Engineer: The target is a phage tail protein, with this sequence: MDTTKPQEDLQNQAAANAAALASGDAREITRDVPLKRPGGDLARVLVRRPNAGALRGLSLVELLHMNVTALQTLLPRVTEPMLHKAEVLQLDPADLVTLGTEVASFLVPKAQREQFPSA

The starting minibinder has this sequence: SMTIKDLLLEFAKKYHEELYEKLKKAKTIREMYEAFQSVEPPKDSPKMERAFYIAARLLSYLSVIFPNDQ

Backbone model:
Amino acid sequence: MDTTKPQEDLQNQAAANAAALASGDAREITRDVPLKRPGGDLARVLVRRPNAGALRGLSLVELLHMNVTALQTLLPRVTEPMLHKAEVLQLDPADLVTLGTEVASFLVPKAQREQFPSA
Amino acid sequence: SMTIKDLLLEFAKKYHEELYEKLKKAKTIREMYEAFQSVEPPKDSPKMERAFYIAARLLSYLSVIFPNDQ
């Protein structure tokens, strides 16, 4: 594995994440049930606004309905650290609801959200 | 393939028995939203209360967009 620029890559990713958070193109989610990983539990995940490439092969209607198969395909494409499809399959229902809702909120038109305040 | 109803049923089965029973009867997204509005959020933990509230917010949006969808 080539490690000649690991610090530069981390700095570039951190700057991109900060810019996305500042612009509203990403959201940071604290998971209610941390995902166990060899390097330690994964408790926080950044979710990015899906672009056209991330949505390739997926139905927007299915994503808005929180179709689990569609979410299992999309979430690895838009999470940092990347959630693997197998990990999405094993998520606690509360965490899947939280992650899926944040993704869906990127797909709901802004005008629609502003007209119908949350309950 | 799981639907939003299936996901919310799994959540409620684990964390909110009264909601679970009402969600089983819901046939549309509007009815699912009404089920959430008819019960108290789970008191077991702030995490479950947050998940309940987040789901209710999504259903609020979807009930306007897809009121008759299941």

Analyst: All structures and effects on binding here are computed predictions, presumably reasonable but not measured.

Engineer: What happens to binding if we go with Met2Lys and Tyr61Leu in the binder?

Analyst: Nothing really; predicted binding is roughly unchanged, so the parent sequence stays. In the binder's opening loop, Lys2 still touches target Val68 but lacks methionine's backbone hydrogen bonds to target Asn67 and Val68. In the fourth helix, Leu61 trades target Arg113 for Val108 and Phe116. Gains and losses may cancel, or both substitutions may matter little.

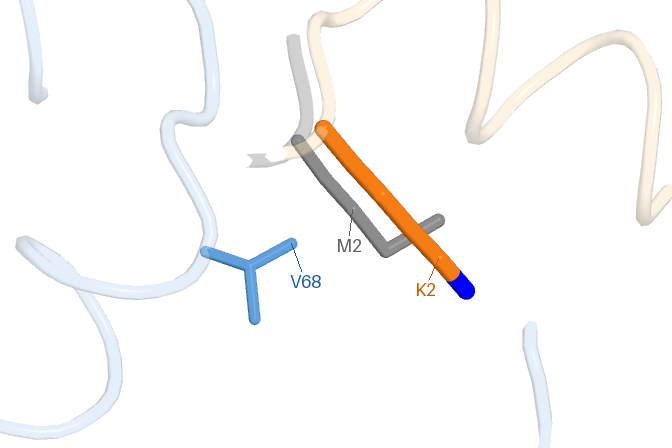
Met2Lys beside target Val68, with the old side chain gray, the new one orange and target residues blue. Only one of the repeated predictions is pictured each time, with dashes for its possible hydrogen bonds; the text follows the consensus of the predictions, so the two can differ.

Engineer: Does Leu8Ile improve complementarity at the interface?

Analyst: No, predicted binding worsens. Leu8, in the binder's first helix, only grazes target Val97, yet the isoleucine variant cannot be placed reliably on the target. So light a contact doesn't explain that, though isoleucine branches close to the backbone and may suit this helix less well.

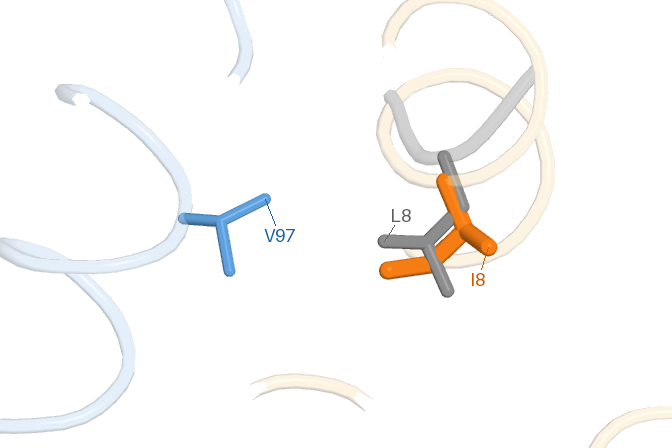
Leu8Ile beside target Val97.

Engineer: Does Ala51Phe strengthen or weaken the complex?

Analyst: It is predicted to weaken it. Ala51, in the binder's fourth helix, rests against target Ala94, and with phenylalanine no trustworthy bound arrangement emerges. Two alanines in contact suggest a close approach, probably with too little room for an aromatic ring.

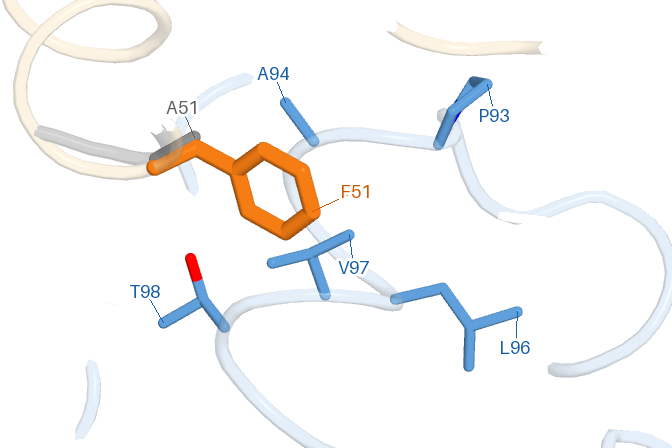
Ala51Phe overlaid on the parent's pose, near target Pro93, Ala94, Leu96, Val97 and Thr98.

Engineer: Is complex formation favoured or disfavoured by Leu7Glu?

Analyst: Disfavoured, in the prediction. Leu7 reaches from the binder's first helix into a nonpolar patch formed by target Met66, Pro93, Leu96 and Val97. How the glutamate variant would sit is uncertain. Burying a carboxylate there would likely strip away its water without supplying a charged partner.

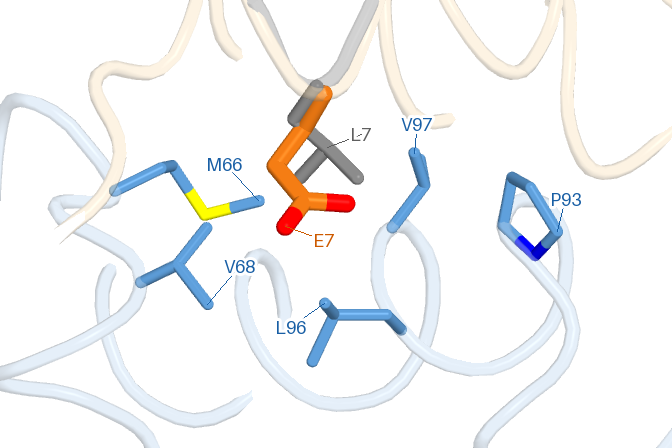
Leu7Glu overlaid on the parent's pose, among target Met66, Val68, Pro93, Leu96 and Val97.

Engineer: Is the binder improved by Tyr15Arg with Ala55Tyr?

Analyst: It appears not; predicted binding worsens. In the parent sequence, first-helix Tyr15 hydrogen-bonds to target Asp92, and fourth-helix Ala55 just brushes target Val97. The variant has no dependable placement. Losing the tyrosine's bond or crowding position 55 could be responsible, but this trial cannot separate them.

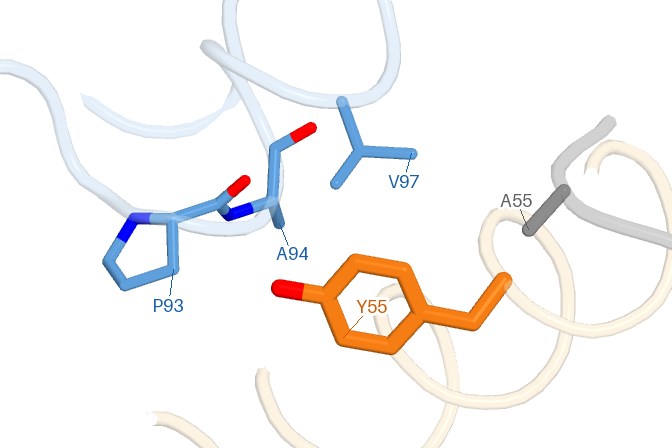
Ala55Tyr near target Pro93, Ala94 and Val97.

Engineer: What happens to binding with Ile54Lys?

Analyst: It is predicted to improve greatly. Ile54, in the binder's fourth helix, lies against target Thr98 and Thr101. Lysine keeps both contacts and adds a salt bridge to target Glu102, so its hydrocarbon stem and charged tip plausibly suit this partly polar surface. Elsewhere, binder Phe11, Leu58 and Tyr61 gain target Pro93, Ala104 and Val108 respectively, while binder Phe66 leaves target Leu64. This variant becomes the parent sequence.

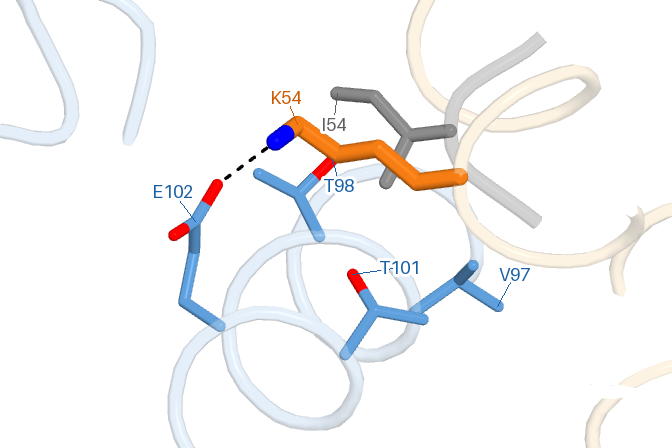
Ile54Lys with target Val97, Thr98, Thr101 and Glu102.

Engineer: Does Leu7Ala make the interface more complementary?

Analyst: No, modelled binding worsens. Binder Leu7 presses against target Met66, Leu96 and Val97, whereas alanine hardly reaches them. Other contacts shift too, including the loss of binder Ala51 against target Ala94. Taken with the glutamate result, this suggests that position 7 needs both nonpolar character and enough length to fill the patch.

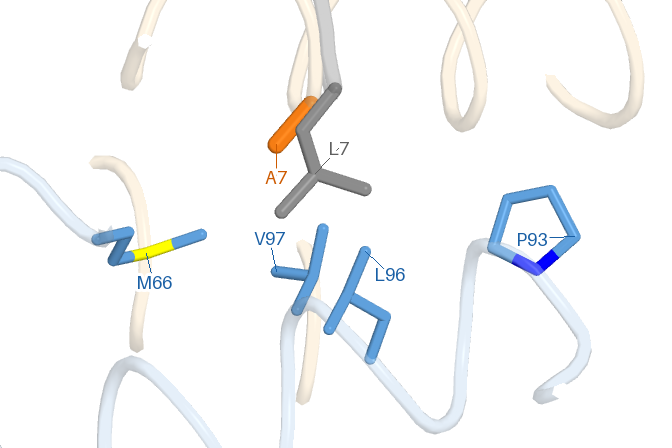
Leu7Ala with target Met66, Pro93, Leu96 and Val97.

Engineer: Does Ile4Tyr strengthen or weaken the complex?

Analyst: It weakens it greatly, according to the prediction. Both residues contact target His65 and Met66 from the binder's first helix, and the tyrosine variant even adds a backbone hydrogen bond to His65. However, binder Leu7 loses target Met66, and binder Phe11 loses target Pro93. The larger ring may displace the helix, costing more than the new bond returns.

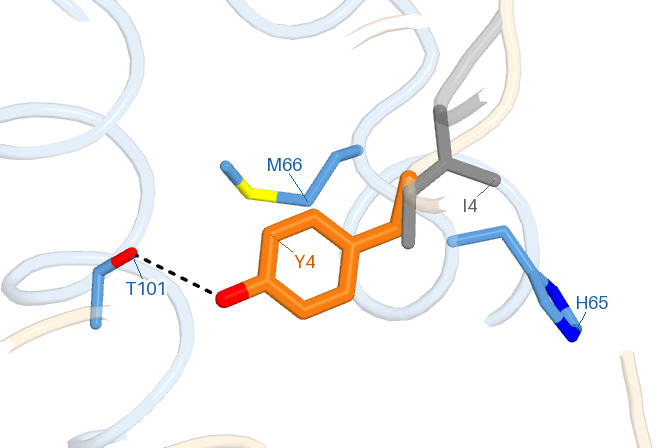
Ile4Tyr with target His65, Met66 and Thr101.

Engineer: Is complex formation favoured or disfavoured by Lys54Pro together with Tyr61Met?

Analyst: It is predicted to be favoured, and both enter the parent sequence. Binder Pro54 keeps target Thr101 but gives up Thr98 and the Glu102 salt bridge. Further along the helix, Tyr61 lay against target Val108, Pro109 and Gln112, while the more flexible Met61 meets Arg113 and Phe116. Binder Leu7, Leu8 and Lys14 also gain target Val68, Val97 and Pro93 respectively, though binder Met48 leaves target Ala94. Proline often bends a helix, so the binder may settle differently, but neither substitution can take the credit alone.

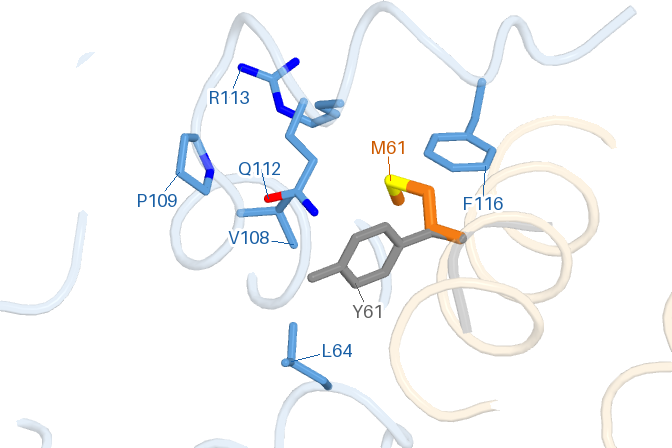
Tyr61Met with target Leu64, Val108, Pro109, Gln112, Arg113 and Phe116.

Engineer: Is the binder improved by Arg57Asn?

Analyst: It appears not; predicted binding is about the same, so arginine stays. Arg57, in the binder's fourth helix, hydrogen-bonds to the backbone of target Arg113 and Phe116 and touches Ser118, but it also brings its positive charge near that of Arg113. The shorter asparagine keeps only the bond and contact with Phe116. Relief from repulsion may offset the lost contacts.

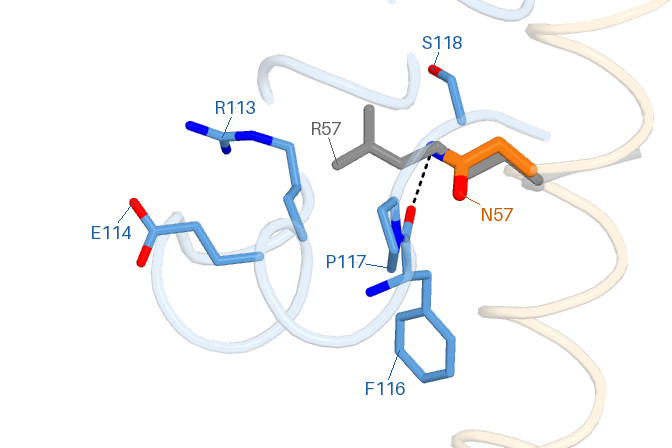
Arg57Asn with target Arg113, Glu114, Phe116, Pro117 and Ser118.

Engineer: What happens to binding if we go with Leu62Gln?

Analyst: Predicted binding gets much weaker. Leu62, late in the binder's fourth helix, nestles against target Leu64 and His65. Glutamine replaces that packing with a hydrogen bond to the Leu64 backbone, and distant contacts also go, including binder Leu7 against target Met66. A polar amide seems a poor exchange for nonpolar packing here.

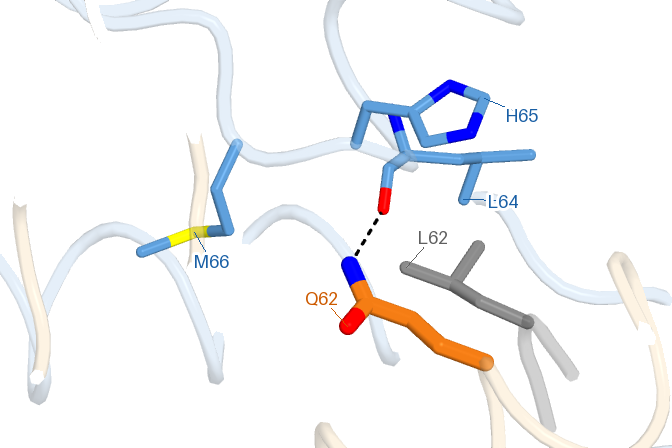
Leu62Gln with target Leu64, His65 and Met66.

Engineer: Does Pro54Thr improve complementarity with the target?

Analyst: No, computed binding worsens sharply. Either residue touches target Thr101, so the local contact doesn't explain it. Elsewhere, binder Leu7, Ala51 and Leu62 lose target Val68, Val97 and His65 respectively, although binder Ile4 and Ile65 gain contacts. Threonine and isoleucine both branch near the backbone and both fare poorly at position 54, which hints that shape here affects how the binder sits.

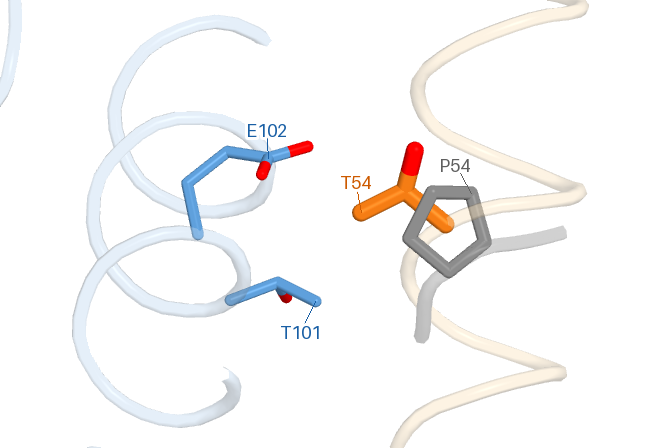
Pro54Thr with target Thr101 and Glu102.

Engineer: Does Ser60Gly strengthen or weaken the complex?

Analyst: It strengthens it in the prediction, and Gly60 joins the parent sequence. Serine and glycine alike only skim target Phe116 from the binder's fourth helix. Neighbouring Met61 gains target Gln112, while binder Leu7, Lys14 and Arg50 each lose some packing. These contacts offer no clear explanation, though glycine might let the helix adjust.

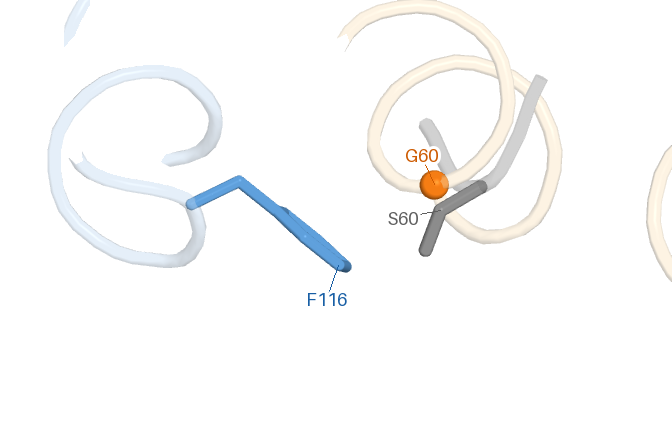
Ser60Gly beside target Phe116.

Engineer: Is complex formation favoured or disfavoured by Leu62Val with Phe66Leu?

Analyst: It is expected to be disfavoured. Binder Val62 keeps target Leu64 but no longer reaches His65. In the binder's following loop, Phe66 covered target Val61, Leu64 and His65, whereas leucine makes only glancing contact with Val61 and His65. Despite gains elsewhere, such as binder Tyr33 against target Phe116, the smaller pair probably underfills this patch. Their separate effects are unknown.

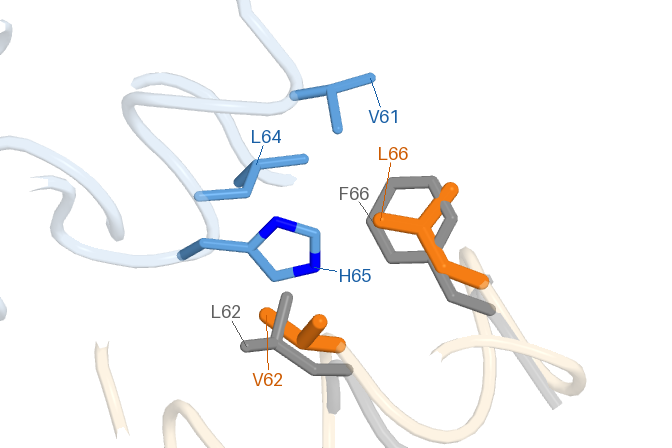
Leu62Val and Phe66Leu with target Val61, Leu64 and His65.

Engineer: Is the binder improved by Met2Gly and Arg50Lys?

Analyst: It appears not; predicted binding hardly changes, and neither is kept. Binder Gly2 loses methionine's contact with target Val68 and makes a backbone hydrogen bond to target Asn67, while binder Ser1 loses its own bond there. In the fourth helix, Lys50 preserves arginine's salt bridge to target Asp32 and adds hydrogen bonds to target Thr30 and Thr98. Either positive residue seems workable, though opposing effects could be hidden.

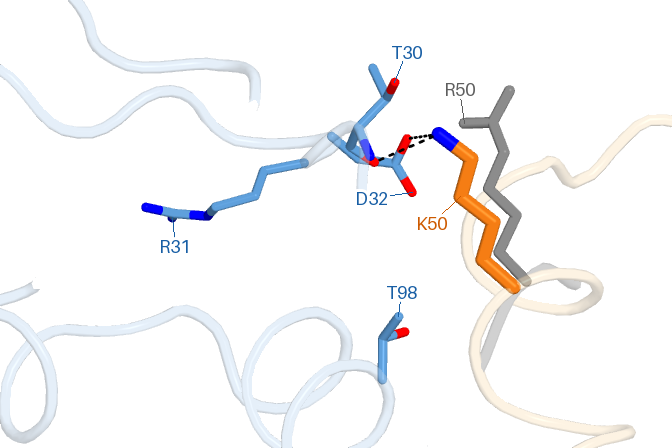
Arg50Lys with target Thr30, Arg31, Asp32 and Thr98.

Engineer: What happens to binding with Tyr15Phe and Gly60His?

Analyst: It is predicted to get much weaker. Without the hydroxyl, binder Phe15 keeps target Ala94 but loses the hydrogen bond and packing with Asp92. Binder His60 leans on target Phe116 more than glycine did, yet binder Ser1, Ala51 and Arg57 lose target Asn67, Val97 and Pro117 respectively. The missing hydroxyl, the added bulk or both could be responsible.

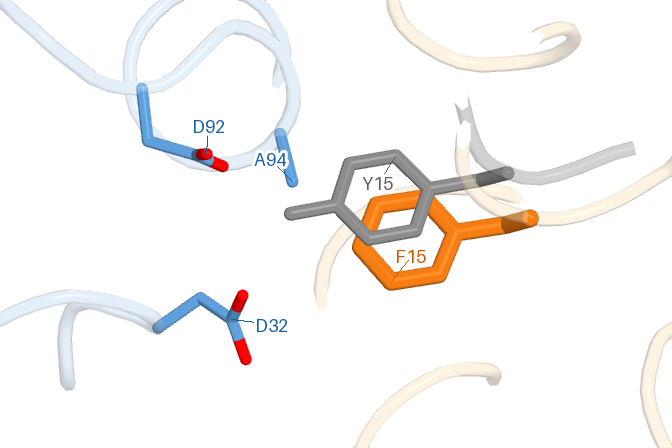
Tyr15Phe with target Asp32, Asp92 and Ala94.

Engineer: Which design comes out best overall?

Analyst: The one carrying Ile54Pro, Ser60Gly and Tyr61Met relative to the start. It is predicted to bind far better than the starting design, with a confidently modelled interface. Its sequence is: SMTIKDLLLEFAKKYHEELYEKLKKAKTIREMYEAFQSVEPPKDSPKMERAFYPAARLLGMLSVIFPNDQ

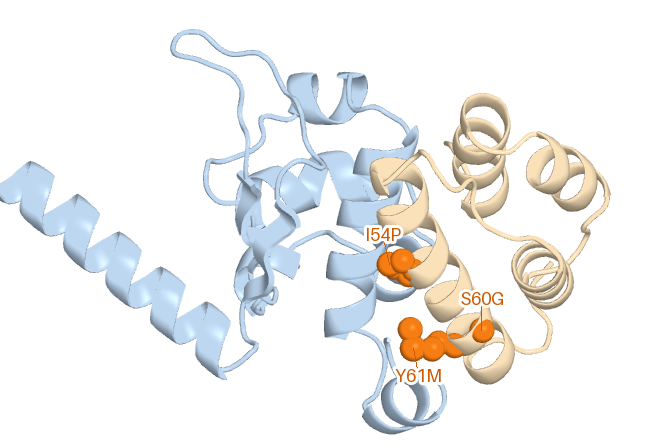
The whole final complex, with the target pale blue, the binder pale orange and the side chains that differ from the start as orange spheres.

Engineer: What does this target want from a binder?

Analyst: The predictions favour closely fitted nonpolar side chains on two helices. On the binder's first helix, Ile4 meets target His65 and Met66, Leu7 fills the patch at target Met66, Leu96 and Val97, and Leu8 and Phe11 also cover Val97. On the fourth, a small Ala51 fits against target Ala94, and Leu58 meets target Met66, Thr101 and Ala104. Binder Leu62 and the loop's Phe66 supply nonpolar bulk around target Leu64 and His65.

The best predicted combination also has binder Pro54 against target Thr101, glycine at position 60, and a flexible Met61 among target Val108, Gln112, Arg113 and Phe116. Lysine also beats isoleucine at position 54. Around this core, the target's acids have polar partners: Asp92 pairs with binder Lys14 and Tyr15, Asp95 with binder Lys47, and Asp32 with a positive residue at binder position 50. Binder positions 2 and 57 appear more tolerant.

The predictions argue against a negative charge or a short side chain at binder position 7, isoleucine at 8, aromatic rings at 4 or 51, threonine at 54 and a polar amide at 62. They also disfavour shrinking 62 and 66 together, or replacing Tyr15 while enlarging 55 or 60. An added hydrogen bond is not expected to pay when it costs the nonpolar fit.